Client: What is the starting design, and how does it sit?

Consultant: It is a 66-residue minibinder against an NlpC/P60 family protein from Hyphobacterium sp.

Target: MTRRTDIIEEARRWIGTPYRRGASVRGAGCDCVGLVRGVWRACCGREPHPLPEYVSRPQGNELAEQLSKYCAVRAAADCQPGDILVFQWSVGSPPGHCAILCRPDSMVHSYAMRSVTETALTRWWRRRLVAGFAFPGNHVSWDN

Starting binder: SDLEERLERLETEYEKFQGPIVFVAQKIEDLIGEDDDEVLDAFDAVVNKIFKKFQKKFKKLFKLMQ

Predicted complex (target, then binder):
């Protein structure tokens, strides 16, 4: 059983979780970062600080910057199932959304007005894909 | 504070556009062929204008909050 398989299975367990800004509770509520945080806790151990608790505002590269501290960075063309995908809503804007790649052509994510769902990774999304980030290995310690 | 309340309202407006935009993007992808980049380009232009206007509103509000 691969680490990537565990991540994908966990991400799919979140399907149906209602959208809630700043939340990270499977079945009860999460936003896009909250889904990533929840999968991280389940598969990789204690979630790192300080991941942004929400991406409800377009500012800076804070999400990508924080993920780069803990994750191997992948170019958009090199993302693999199990990676965190980070998107911009407007080309050239700061990243504002994230998802978990489940198949080469599908992802699980949470966004406003919807529960967590698995959707196609369409051309529209690919045009907005900034980078991918590999979850760290199992049992990663976050010594402070 | 009054500025924090304005920020929360702006964040809520910003979030409200995201779902419908994703929904419409998916419907466009369902209706067009793989060679119809022109339709996606037109939709992208509209989306980019919407989010860039939000970026300006956030920047202005953050400046007031300093």
């Amino acid at each position: 059983m691969t680490r990537r398989t565990d991540i994908i299975e966990e991400a799919r367990r979140w399907i149906g979780t209602p959208y809630r800004r700043g939340a990270s509770v499977r079945g009860a509520g999460c936003d896009c970062v909250g889904l990533v945080r929840g999968v991280w806790r389940a598969c990789c151990g204690r979630e790192p600080h300080p991941l942004p608790e929400y991406v409800s505002r377009p500012q800076g590269n804070e999400l990508a910057e924080q993920l780069s501290k803990y994750c191997a960075v992948r170019a958009a063309a090199d993302c693999q199932p199990g990676d965190i995908l980070v998107f911009q809503w407007s080309v050239g804007s700061p990243p504002g959304h994230c998802a978990i790649l489940c198949r080469p052509d599908s992802m699980v994510h949470s966004y406003a007005m919807r529960s967590v769902t698995e959707t196609a990774l369409t051309r529209w999304w690919r045009r907005r894909l900034v980078a991918g980030f590999a979850f760290p290995g199992n049992h990663v310690s976050w010594d402070n | 504070s009054d500025l924090e309340e304005r920020l929360e309202r702006l964040e809520t407006e910003y979030e409200k556009f995201q779902g419908p935009i994703v929904f419409v993007a998916q419907k466009i992808e369902d209706l067009i062929g793989e060679d119809d980049d022109e339709v996606l380009d037109a939709f992208d232009a509209v989306v980019n204008k919407i989010f860039k206007k939000f970026q300006k509103k956030f920047k202005k509000l953050f400046k007031l909050m300093q």

Its two helices cover the target's Trp89 and Trp124, with acidic side chains meeting target Arg21, Arg57, Arg123, Arg127 and Arg128. All structures and outcomes here are model predictions, untested by experiment.

Client: The first round is Phe23→Glu, in helix 1, where Phe has no steady target contact. What happens?

Consultant: Predicted affinity rises, making this the working design. Glu23 forms a salt bridge with target Arg114 and a hydrogen bond with target Tyr111, probably supplying polar partners that Phe could not.

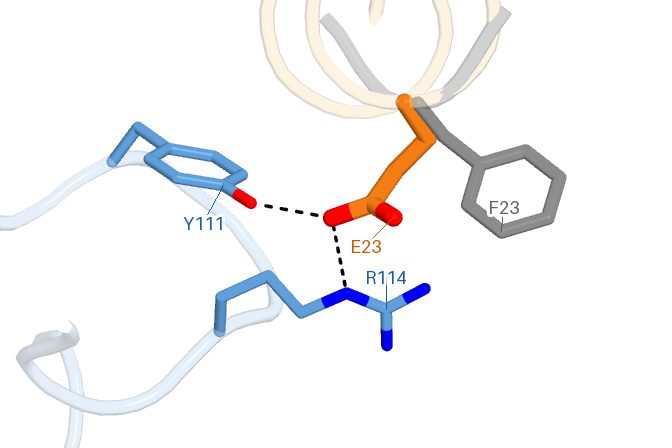
Phe23→Glu beside target Tyr111 and Arg114, with the old side chain gray, the new one orange and target residues blue. These views use one predicted model apiece and draw its polar contacts as dashes; the description keeps to bonds found in a majority of the models.

Client: Next come Glu29→Arg, Ile32→Leu and Asn48→Ser. Glu29 holds target Arg123 and the Trp124 backbone, loop residue Ile32 grazes Arg123, and Asn48 rests on target Ser90.

Consultant: Predicted affinity is about the same, so the working design stays. Arg29 loses those polar links and lies against target Ala120 and Thr122, Leu32 sits free, and Ser48 only brushes Ser90. A new salt bridge from binder Glu8 to target Arg21 may compensate.

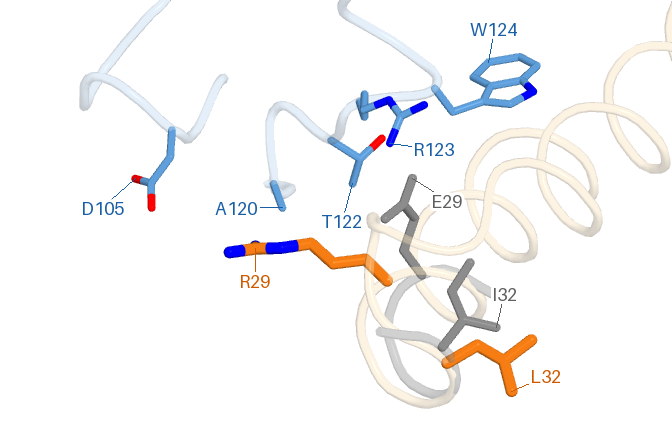
Glu29→Arg and Ile32→Leu near target Ala120, Thr122, Arg123 and Trp124.

Client: What about Gln26→Lys with Asp41→Gly? Gln26 skims target Thr119, Ala120 and Thr122; Asp41, in helix 2, pairs with target Arg127.

Consultant: Predicted affinity falls, and both are dropped. Lys26 finds no steady partner, and Gly41 forfeits the salt bridge. Glycine may also loosen the helix, though neither swap is isolated.

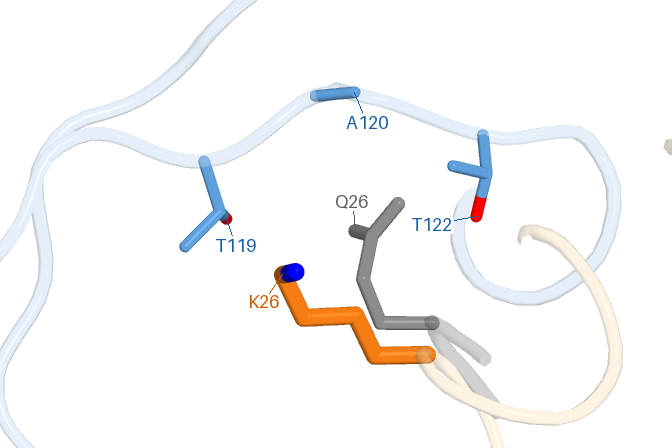
Gln26→Lys with target Thr119, Ala120 and Thr122.

Client: And Ile32→Met with Leu40→Ser? Ile32 grazes target Arg123, while Leu40 nestles against target Arg123, Trp124 and Arg127.

Consultant: The pair is discarded because predicted affinity is lower. Met32 has no lasting contact, and Ser40 scarcely reaches Arg127. Serine is probably too small and polar to replace leucine's packing.

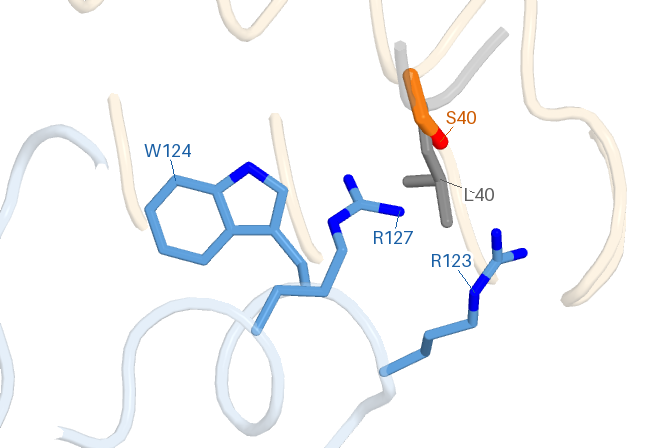
Leu40→Ser with target Arg123, Trp124 and Arg127.

Client: Ala25 sits against target Trp124. How does Ala25→Phe fare?

Consultant: Predicted affinity falls, so Ala stays. Phe25 still meets Trp124, but binder Glu29 loses its polar links to target Arg123 and Trp124. The ring may crowd this patch.

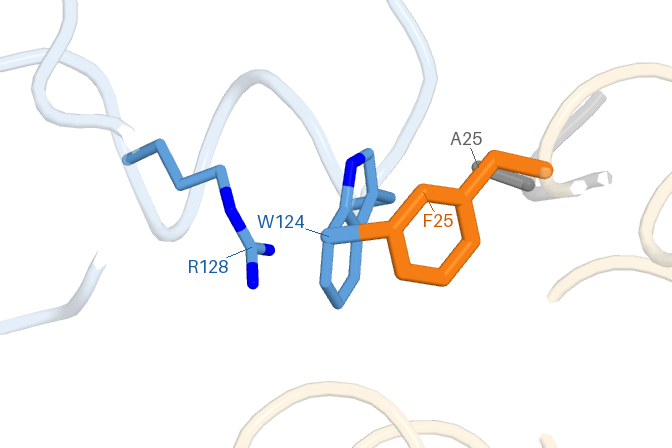
Ala25→Phe beside target Trp124 and Arg128.

Client: And Glu8→Phe, where Glu only just reaches target Arg21?

Consultant: Predicted affinity holds steady, and the swap is not kept. Phe8 makes no stable contact, suggesting a peripheral position, although binder Glu11 loses its salt bridge to Arg21.

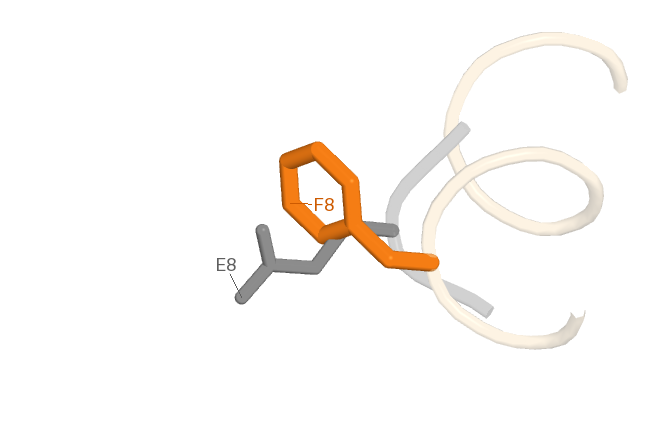
Glu8→Phe, with no target residue close enough to draw.

Client: Then Val22→Ile and Phe62→Leu. Val22 lies against target Trp89, Tyr111 and Trp125; Phe62 now only brushes target Arg57 and Gln59.

Consultant: Predicted affinity is higher, and both join the working design. Ile22 meets the same aromatic rings, while Leu62 grazes Arg57. Isoleucine's extra carbon may fill the hydrophobic pocket better, but the swaps cannot be credited separately.

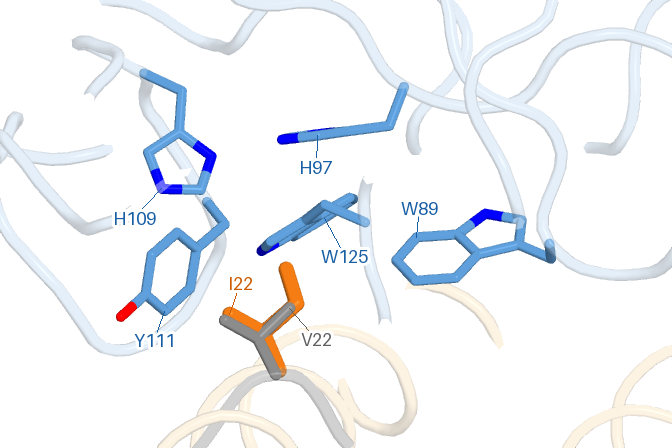
Val22→Ile among target Trp89, His97, His109, Tyr111 and Trp125.

Client: What of Gly19→Trp, Glu23→Ile and Phe51→His? Gly19 skims target Tyr111, Ala112 and Met113, Glu23 holds target Tyr111 and Arg114, and Phe51 leans on target Trp89.

Consultant: Predicted affinity falls; none is kept. Trp19 spreads over target Tyr111, Met113 and Arg114, Ile23 loses the polar links, and His51 shifts to target Pro58 and Ser90. The added packing apparently cannot repay the losses.

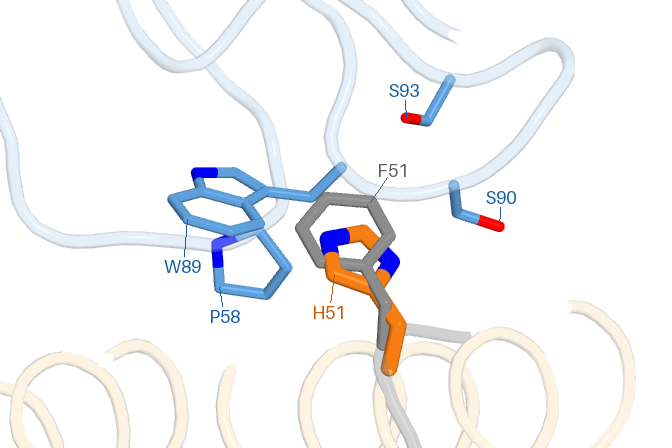
Phe51→His with target Pro58, Trp89, Ser90 and Ser93.

Client: Asn48 rests on target Ser90. What does Asn48→Lys do?

Consultant: It leaves predicted affinity essentially unchanged, so Asn stays. Lys48 also rests on Ser90; like the earlier serine, it suggests tolerance for different polar residues here.

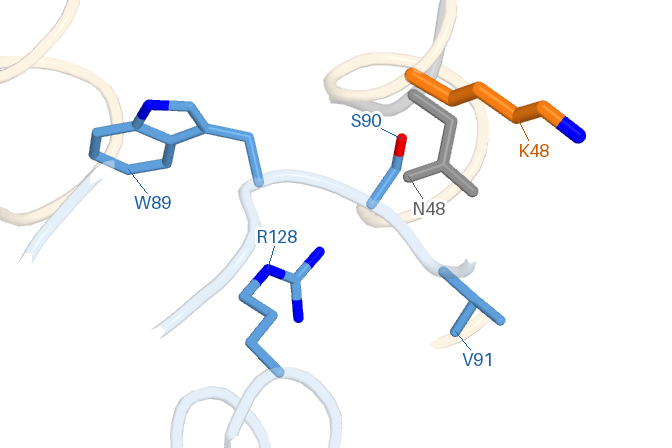
Asn48→Lys near target Trp89, Ser90, Val91 and Arg128.

Client: How about Ala25→Val, Gln26→Val and Phe43→Val? Ala25 and Phe43 contact target Trp124, and Gln26 grazes target Tyr111 and Thr119.

Consultant: With these, predicted affinity is lower, and they are set aside. Val25 and Val43 still touch Trp124, and Val26 meets Thr119. Binder Glu29 loses its polar links, as with Phe25, hinting at crowding, though any of the valines could contribute.

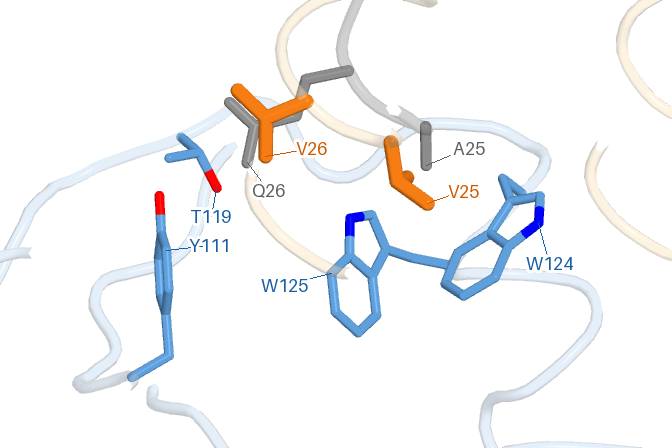
Gln26→Val and Ala25→Val with target Tyr111, Thr119, Trp124 and Trp125.

Client: Next are Glu15→Gln and Gln55→Asp. Glu15 hydrogen-bonds to target Tyr19 and lies against target Arg21; Gln55 touches target Pro58.

Consultant: Predicted affinity hardly moves, and the working design stands. Gln15 hydrogen-bonds to the target's Val55 backbone, and Asp55 to target Ser93. The new contacts seem to balance the old.

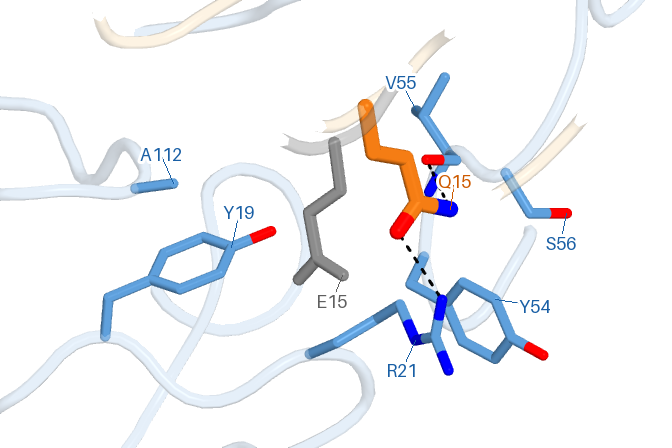
Glu15→Gln near target Tyr19, Arg21, Val55 and Ser56.

Client: And Gln18→Ala, Glu23→Asn and Leu40→Pro? Gln18 contacts the target's Val55 backbone and Trp89, Glu23 its Tyr111 and Arg114, and Leu40 its Arg123, Trp124 and Arg127.

Consultant: Predicted affinity falls sharply, so all are dropped. Ala18 keeps Trp89 but loses the backbone hydrogen bond. Asn23 keeps Tyr111 but loses the salt bridge. Pro40 gives up most of the packing and, lacking a backbone amide hydrogen, probably distorts helix 2.

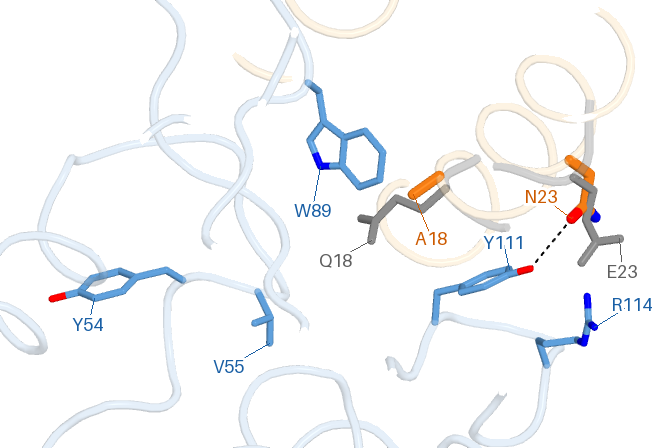
Glu23→Asn and Gln18→Ala with target Val55, Trp89, Tyr111 and Arg114.

Client: What about Glu15→Arg with Ile22→Met? Glu15 meets target Tyr19 and Arg21, and Ile22 meets target Trp89, Tyr111 and Trp125.

Consultant: Predicted affinity is lower, and neither is adopted. Arg15 hydrogen-bonds to target Ser56 but brings positive charge beside Arg21. Met22 keeps the rings and adds target His97. Repulsion is plausible, since neutral Gln15 was tolerated, but methionine may share the cost.

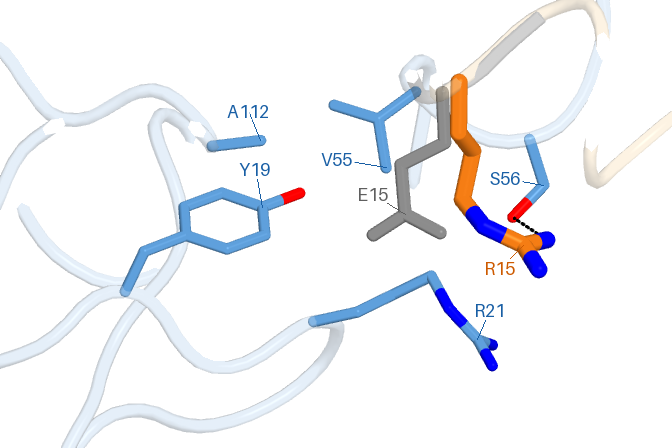
Glu15→Arg near target Tyr19, Arg21, Val55 and Ser56.

Client: Leu62 just brushes target Arg57. Does Leu62→Met matter?

Consultant: Predicted affinity stays level, and Leu remains. Met62 makes the same glancing contact, so this position probably contributes little.

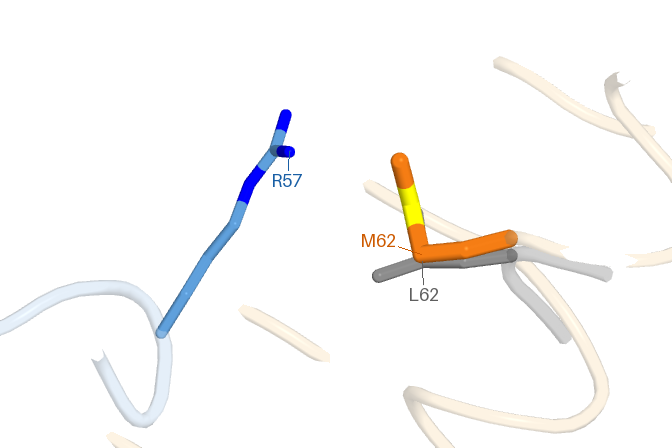
Leu62→Met beside target Arg57.

Client: Then Tyr14→Thr, Leu40→Phe and Phe58→Leu. Tyr14 lies along target Val55 through Pro58, Leu40 against target Arg123, Trp124 and Arg127, and Phe58 on target Arg57 and Pro58.

Consultant: Predicted affinity is far lower, leaving the working design unchanged. Thr14 loses hold of the loop, Phe40 loses Arg123, and Leu58 keeps its partners. Removing tyrosine's broad ring is a likely cause, though not an isolated one.

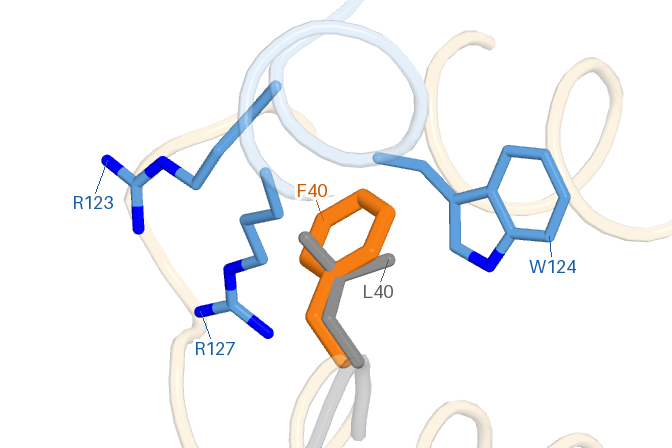
Leu40→Phe with target Arg123, Trp124 and Arg127.

Client: And Glu23→His with Ile32→Leu? Glu23 holds target Tyr111 and Arg114; Ile32 grazes target Arg123.

Consultant: Predicted affinity falls, and both are left out. Neither new residue has a steady target contact. Leu32 appeared earlier in a round with no net change, so losing the glutamate is the likelier cause.

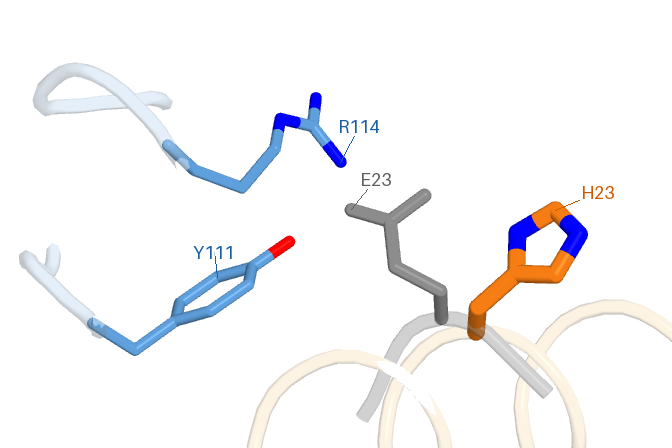
Glu23→His with target Tyr111 and Arg114.

Client: What about Phe17→Trp, Pro20→Phe and Phe43→Tyr? Phe17 has no steady target contact, Pro20 touches target Met113, and Phe43 lies on target Trp124.

Consultant: Predicted affinity rises, and all enter the working design. Tyr43 stays on Trp124, while Trp17 and Phe20 make no lasting target contact. Elsewhere, binder Glu11 and Thr12 regain polar links to target Arg21. The swapped residues' contacts do not explain the gain; removing proline may steady helix 1.

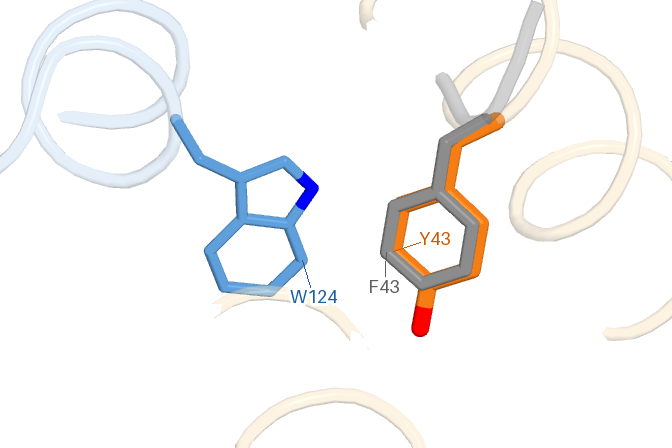
Phe43→Tyr beside target Trp124.

Client: Which design comes out best overall?

Consultant: The one carrying Phe17→Trp, Pro20→Phe, Val22→Ile, Phe23→Glu, Phe43→Tyr and Phe62→Leu. Its predicted affinity is far higher than the starting design's, and its interface is confidently modelled.

Final binder: SDLEERLERLETEYEKWQGFIIEVAQKIEDLIGEDDDEVLDAYDAVVNKIFKKFQKKFKKLLKLMQ

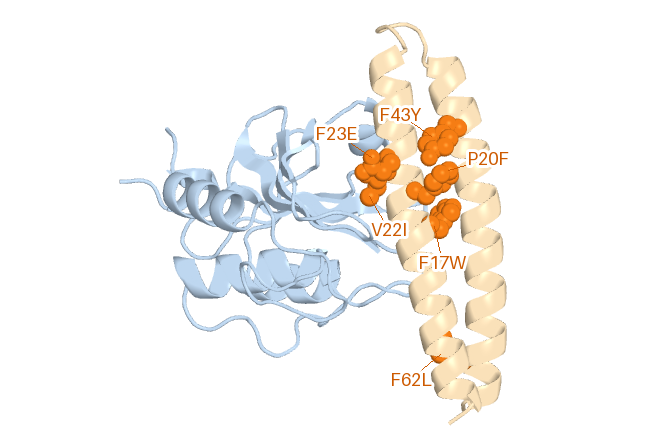
The final complex, with the target pale blue, the binder pale orange and side chains that differ from the start as orange spheres.

Client: So what does this target want from a binder?

Consultant: The predictions favor a hydrophobic center bordered by acidic residues. The clearest case is binder Glu23, facing target Tyr111 and Arg114. Binder Glu11, Glu15, Glu29, Asp37, Asp41 and Asp44 also meet target arginines, although positions 15 and 29 show some tolerance.

Against the target's aromatic residues, they favor Ile22, a small Ala25, Leu40 and an aromatic ring at binder position 43. Binder Tyr14 covers the target's Ser56 to Pro58 loop. Many of these preferences rest on combined swaps and remain tentative. Binder positions 8, 48 and 62 look permissive.

The predictions argue against losing the acid at binder position 23, adding bulk at 25, shrinking 14, replacing Leu40, putting proline or glycine into helix 2, or placing positive charge beside target Arg21.